A protein surface made mostly of loops poses an awkward chemical problem. Its greasy side chains sit among charged groups and exposed backbone, so a binder has to cover the former without stranding the latter away from water. The target here, an EfeO-type cupredoxin-like domain-containing protein from a Thermoleophilaceae bacterium, offered such a surface.

The target sequence was: MRAASVLLFAGASILSAGCSDAPDDRPARSVTVPPSKAVEIRAEEYRFDPGRVVVKEAGAGARLRIVMRNRGKLAHNLNVRKEDRDLASIRSFPPGQERAVSASLTPGDYELVCTVADHEDLGMVGKLEVR

The starting design, a 75-residue helical minibinder, was: GVSRAEFLSRNRDLIERAYRRSGNEILKRFLEQADGSGTISVVEAVQVLEVIMEALPSSETEPFRAFLRELRRRL

Structure prediction before any mutation:
């Protein structure tokens, strides 16, 4: 395995003065939608917006369409997680693009998680509540 | 910065393996840019490395975490 030798890019020094990629500290936004409406998520470094989605009037459950738009500088994915199981996923994709997944979810609390690299540790998590 | 060709040459096996497991278009595009001229940007290097870490088991990505965090501070 030769990956470690590549991690040391001595010539990749870039002055960070004036860079605008400081962490986004905006308050998390919450939205509520019916199960018939697509759940729309924007991704950036390192958050989902909205950070909380409530799907109301889902009855015994719903087949949801989740649409993610990548507005960041880096690739991001989306995993719909409950009890450490990923129930639906959008594979990572480039900035400026959009992807979707459908998920059949019963009532309950779910997490939205980006598992690219350590984005989750940096706070790239959200909440999805199905009521 | 580091030449694109040298970055590819040093990481070809890792990039190809990650692509085989994931089909990720970022890796596909990078591999299709054979020995192109120029340097790899910090943004592009971070994108490639993060997708490799997503595609491979966590046991293979632990050595990358601290280095990747340092690279991202330069974005």

Every structure and binding outcome below is a computational prediction, and none comes from an assay. Each variant was built on the best design so far, called the parent, and mutations always refer to the binder.

The first variant was E50K/R69L. Binder E50, on helix 3, lay against target A117 and H119 and hydrogen-bonded to the histidine, while R69, on helix 4, formed a salt bridge with target D118. With these mutations, predicted affinity fell sharply. No reliable binding pose emerged. Reversing one charge and deleting another probably cost both polar links.

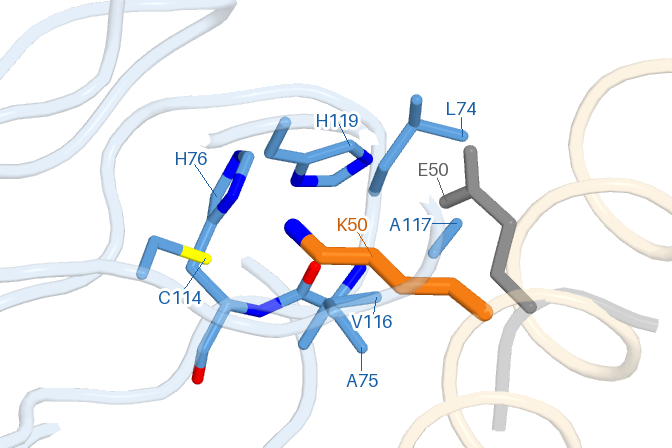
E50K on the parent's pose near target A117 and H119, with the old side chain gray, the new one orange and target residues blue. In every panel, a dashed line is a polar contact in that particular model; the text follows the consensus of the predictions, so the two can differ.

E50R/F64W put arginine at the same position and enlarged F64, a helix 4 residue resting on target A3. Modelled binding strength was far lower than the parent's, and the complex was poorly defined. Arginine, like lysine, cannot accept a hydrogen bond as glutamate does, though the tryptophan may also have mattered.

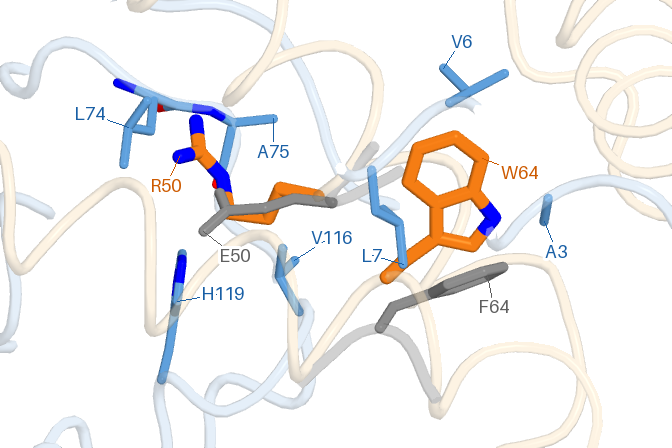
E50R/F64W on the parent's pose, with target A3, L7, V116 and H119.

D35E/V43A changed a loop residue with no lasting target contact and a helix 3 valine that grazed target K73 and L74. Versus the parent, this variant was predicted to be the stronger binder, and it became the new parent. E35 stayed free and A43 still only brushed its neighbours, but binder Q47 gained packing against target P95. A smaller residue at 43 may have let the helix settle, although neither mutation was tested alone.

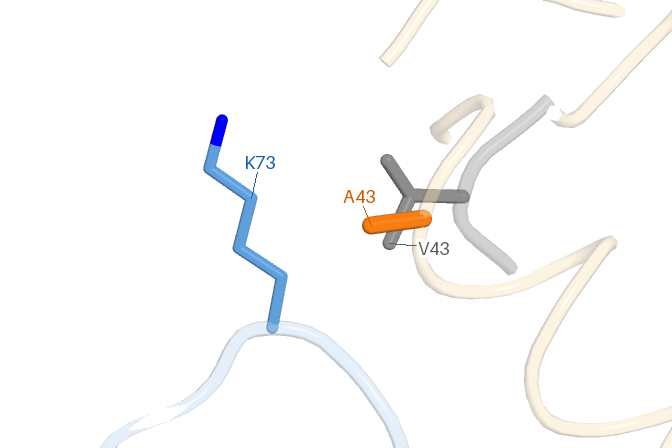
V43A beside target K73.

E50L/M53V replaced the glutamate bonded to target H119, which also sat near the like-charged D118, and shortened a helix 3 methionine lying on target A117. The pair appeared to leave computed affinity much lower, with no dependable pose. Any relief of charge repulsion was apparently outweighed by losing the hydrogen bond, the methionine's reach, or both.

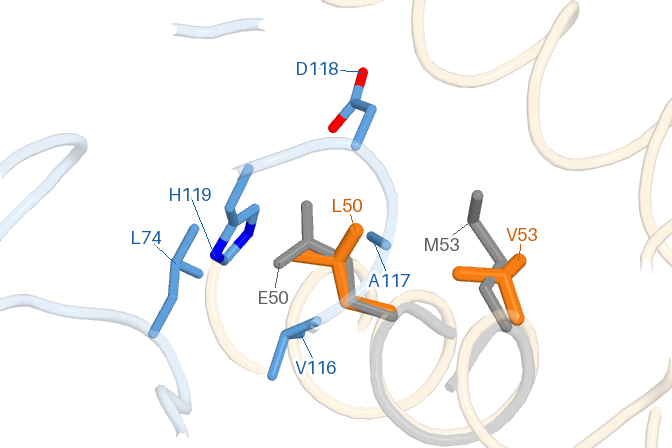
E50L/M53V on the parent's pose, near target A117, D118 and H119.

N24H/E50R combined arginine opposite target H119 with a change to a loop asparagine that hydrogen-bonded to target S92. Bearing these mutations, the binder was predicted to bind far less strongly, and it could not be placed with confidence. E50R had now fared badly with two different companions, which cast suspicion on the arginine.

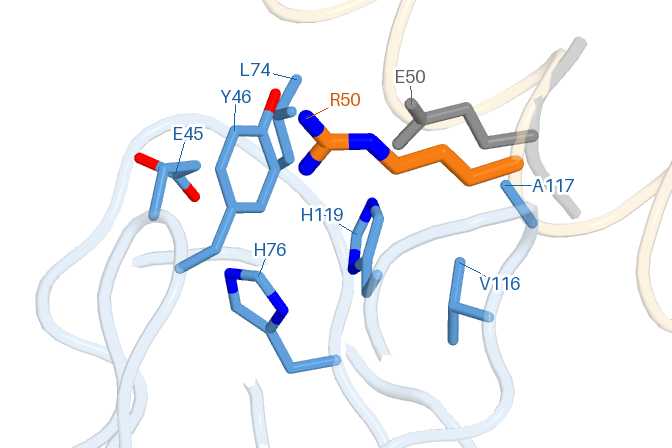
E50R on the parent's pose, among target Y46, A117 and H119.

Next came Q47A/R72H. Binder Q47, on helix 3, hydrogen-bonded to the backbone of target K73 and touched L74 and P95, while R72, on helix 4, paired with target D118. Through these changes, expected affinity dropped steeply, and the binding mode became uncertain. Alanine has no hydrogen-bonding side chain, and histidine is shorter than arginine and mostly neutral, so either could have removed an anchor.

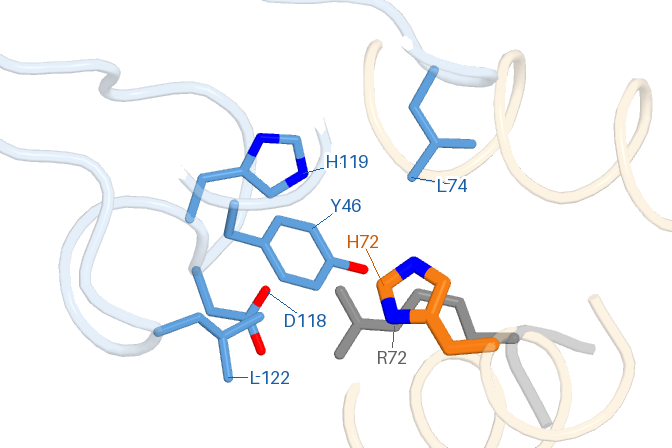
R72H on the parent's pose, with target Y46, D118 and L122.

E25Q/A43Y neutralized a helix 2 glutamate that touched target P94 and formed a salt bridge with R99, and put a ring where alanine skimmed target K73 and L74. Predicted binding strength was lower than the parent's. Y43 did pack against K73 and L74, but the binder shifted and Q25 had no steady partner. Binder E54 gained contacts with target S92, while Q47 lost its hold on target K73, L74 and P95. The new packing apparently did not repay those losses.

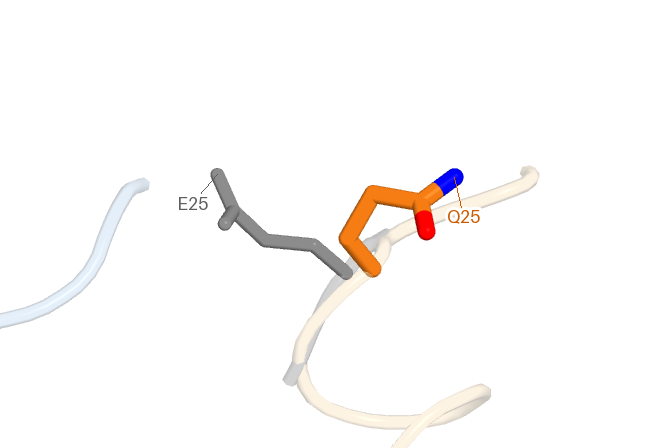
E25Q with the parent laid onto the new pose and no target residue near enough to draw.

V46F/E54R altered two helix 3 residues: V46 rested on target L74, and E54 hydrogen-bonded to target N77 and S92. Against the parent, this was a much weaker binder in the prediction, with no convincing docked arrangement. Phenylalanine may have crowded L74, or arginine may have fitted poorly where the glutamate had been.

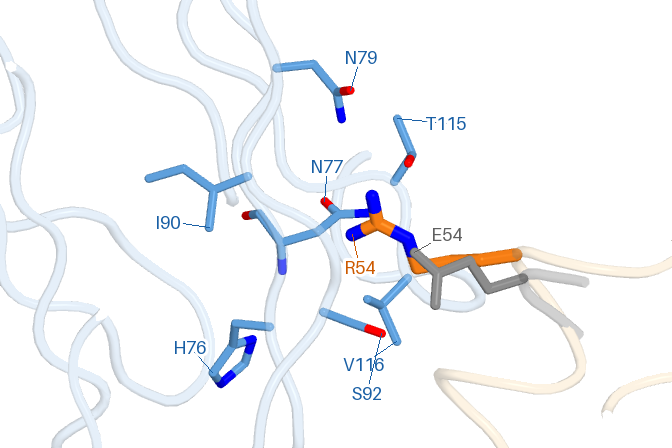
E54R on the parent's pose, near target N77, S92 and V116.

E25L/E50P removed the glutamates that engaged target R99 and H119, respectively. It seemed to leave modelled affinity far lower, and no clear pose was found. Besides giving up both polar links, the variant put proline inside helix 3, where its missing backbone NH probably disturbed the helix.

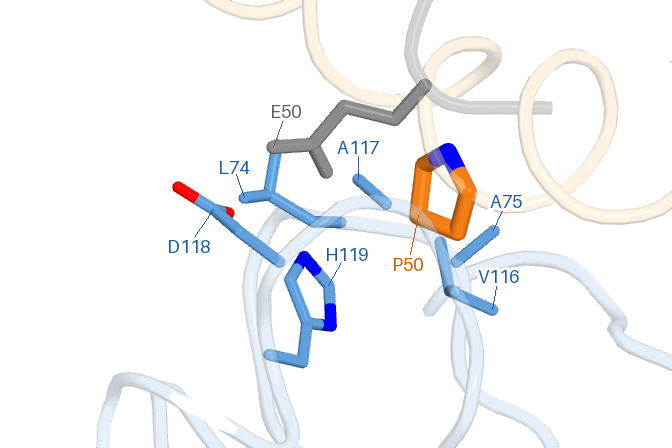
E50P on the parent's pose, beside target A117, D118 and H119.

G36R/E54M changed a loop glycine with no steady target contact and swapped the glutamate bonded to target N77 and S92 for a flexible, nonpolar side chain. Carrying both, the binder was predicted to bind more strongly, and it became the parent.

R36 found no stable partner, but M54 settled onto target V116 and A117, and the pose moved. Binder E50 and R72 each gained a hydrogen bond to target Y46, and binder M53 reached target D118. In exchange, binder S22, N24 and E25 lost contacts with target R91, S92 and P94. Methionine plausibly suited the small greasy patch and favored the new seating, though a contribution from R36 could not be excluded.

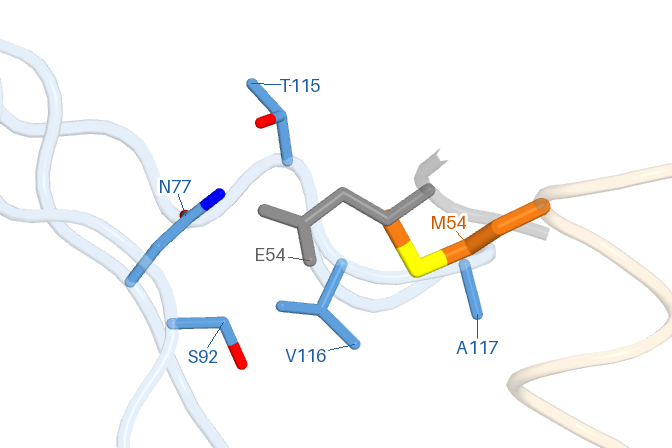
E54M with target N77, S92, V116 and A117.

S37E/L68Q involved a loop serine and a helix 4 leucine, neither in sustained contact with the target. With this modification, computed affinity fell a long way. The pose shifted, separating binder E50 from target Y46, M53 from D118 and M54 from A117. The new side chains made no steady contacts that would explain this. Perhaps L68 had supported the binder's own helix packing.

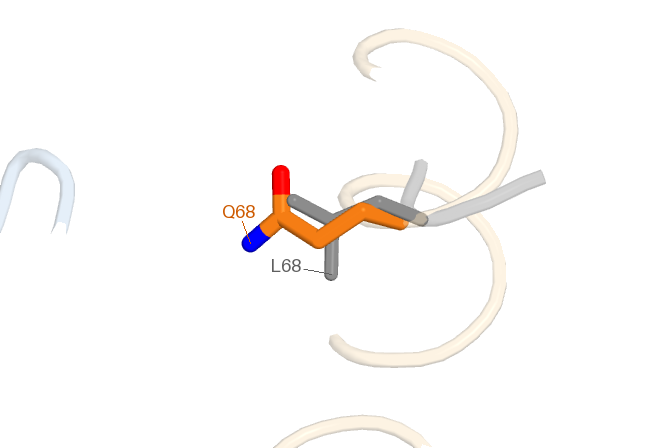
L68Q with the parent laid onto the new pose and no target residue within drawing range.

A43K/L75F changed two residues facing target K73 and L74. A43 hardly touched them, whereas the terminal L75 now nestled against both and against target E45, with a backbone hydrogen bond to K73. Expected binding strength came out far below the parent's, without a trustworthy pose. Lysine could have been repelled by K73, and a rigid ring may not have fitted the leucine's place.

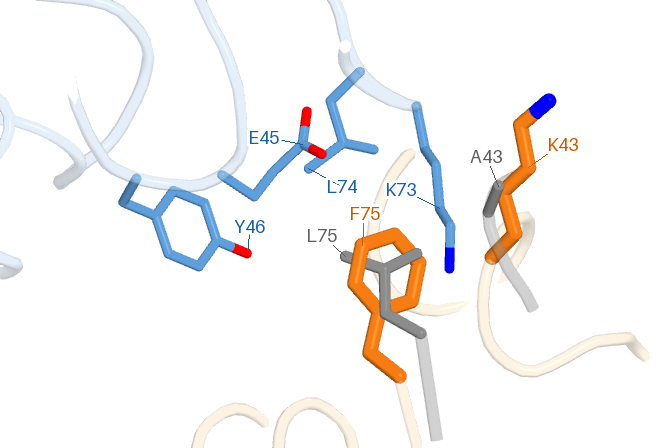
L75F and A43K near target E45, Y46, K73 and L74.

M54Q/R72Q put glutamine in place of the methionine on target V116 and A117 and of the arginine that bridged to target D118 while packing and hydrogen-bonding with Y46. Relative to the parent, it was predicted to be much the weaker binder. Its placement was unresolved. Glutamine is probably too polar for the first job, and it lacks the charge for the second.

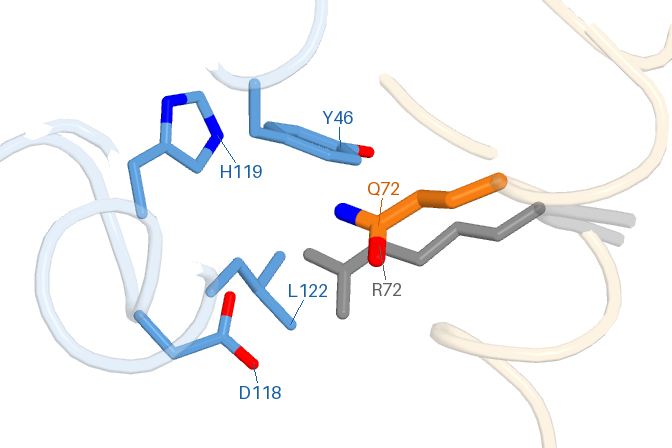
R72Q on the parent's pose, with target Y46, D118, H119 and L122.

E50D/R65Q shortened the glutamate now bonded to target Y46 and H119, and neutralized a helix 4 arginine at the fringe of target D118. These mutations appeared to leave predicted affinity greatly reduced, with no well-defined complex. Since aspartate keeps the charge, reach may matter at position 50, although losing a positive charge near D118 could also have hurt.

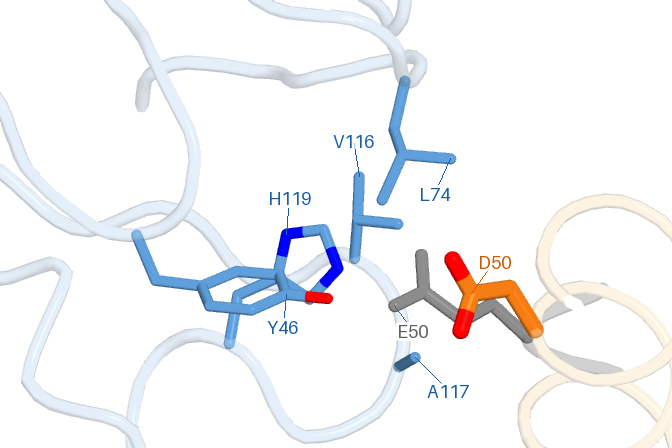
E50D on the parent's pose, near target Y46, A117 and H119.

A43F/Q47W introduced aromatics at two helix 3 positions that by now only brushed the target, A43 at K73 and L74, and Q47 at L74. With both rings, the binder bound far less strongly in the model. F43 leaned on target K73 and W47 on L74, but binder L75 lost its packing against E45, K73 and L74. The rings seem to have displaced a more useful contact.

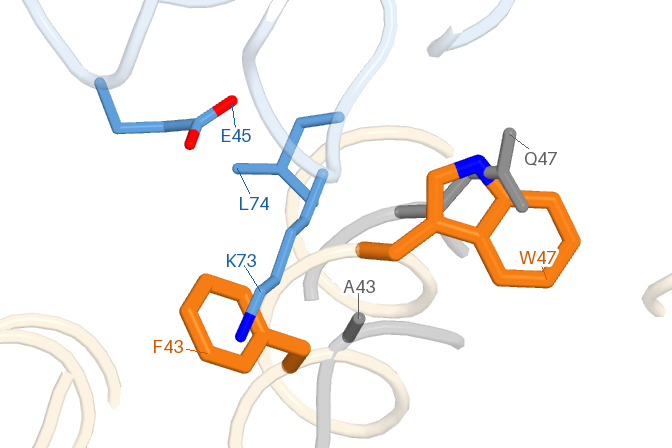
A43F/Q47W beside target E45, K73 and L74.

I26T/A66G changed residues on helices 2 and 4, neither of which held a steady target contact in the parent. Through this pair, predicted affinity rose, and both mutations were carried forward. Neither T26 nor G66 engaged the target, so the contacts did not explain the gain.

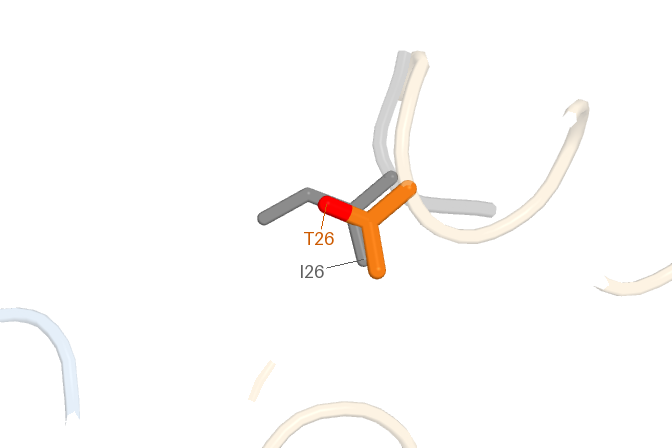
I26T, with no target residue close enough to appear.

Q47K/M53Q altered the glutamine that grazed target L74 and the methionine lying against target D118. Computed binding strength was much lower than for the parent. K47 remained marginal at L74, and Q53 made only glancing contact with A117 and D118. Lost methionine packing was a likely cause, though the added charge might have contributed.

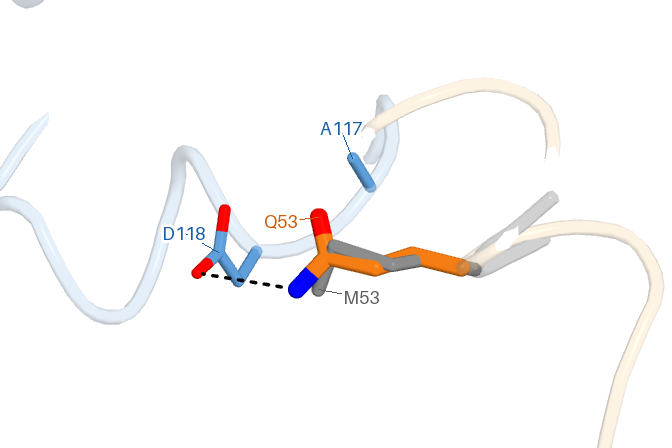
M53Q beside target A117 and D118.

R65G/L75N replaced an arginine that no longer touched the target steadily and the leucine packed against target E45, K73 and L74. Versus the parent, this variant was expected to be by far the weaker binder, and it had no reliable pose. Asparagine is a poor substitute for leucine's nonpolar surface, and glycine next to G66 may have loosened helix 4.

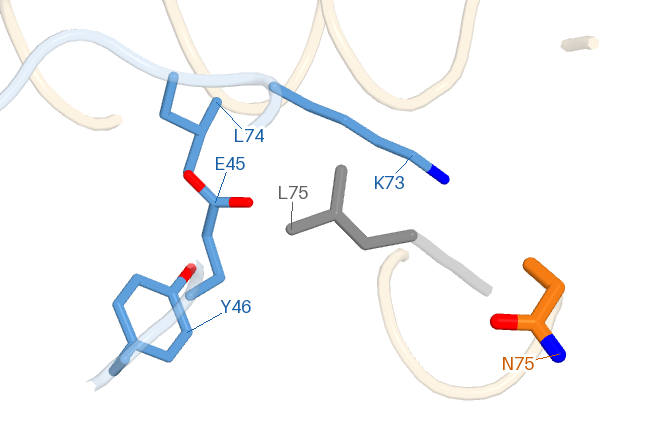
L75N on the parent's pose, with target E45, Y46, K73 and L74.

The best design overall was therefore I26T/D35E/G36R/V43A/E54M/A66G, predicted to bind far better than the start and with a confidently modelled interface.

Its sequence was: GVSRAEFLSRNRDLIERAYRRSGNETLKRFLEQAERSGTISVAEAVQVLEVIMMALPSSETEPFRGFLRELRRRL

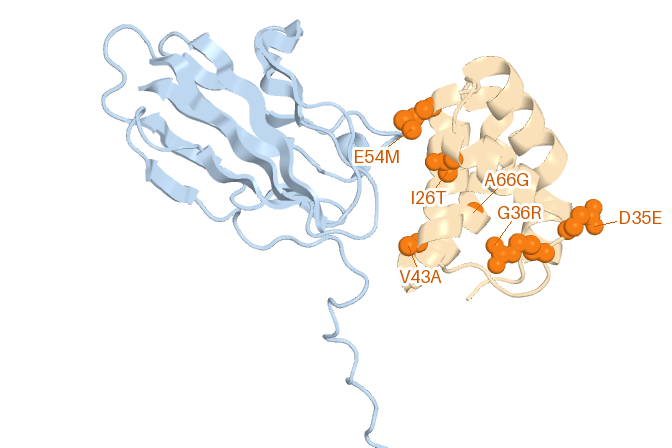
The whole final complex, with the target pale blue, the binder pale orange and side chains that differ from the start as orange spheres.

For this target, the predictions favored a polar centre flanked by nonpolar packing, supplied by binder helices 3 and 4 and the C-terminus. At the centre, a full-length glutamate at binder position 50 hydrogen-bonded to target Y46 and H119, despite the nearby D118, while arginine at 72 engaged both Y46 and D118. Every variant that replaced either fared far worse. On one flank, methionines at binder positions 53 and 54 covered target V116, A117 and D118. On the other, binder V46 and L75 met target L74, with L75 also lying along E45 and K73.

Because mutations came in pairs, these individual preferences remain inferences. Within that limit, the predictions favored keeping binder position 43 small and retaining the leucine at 68, even though it had no steady target contact. They argued against bulky rings near target K73 and L74, polar replacements for binder M53, M54 or L75, and any change to the charge or reach of E50 and R72.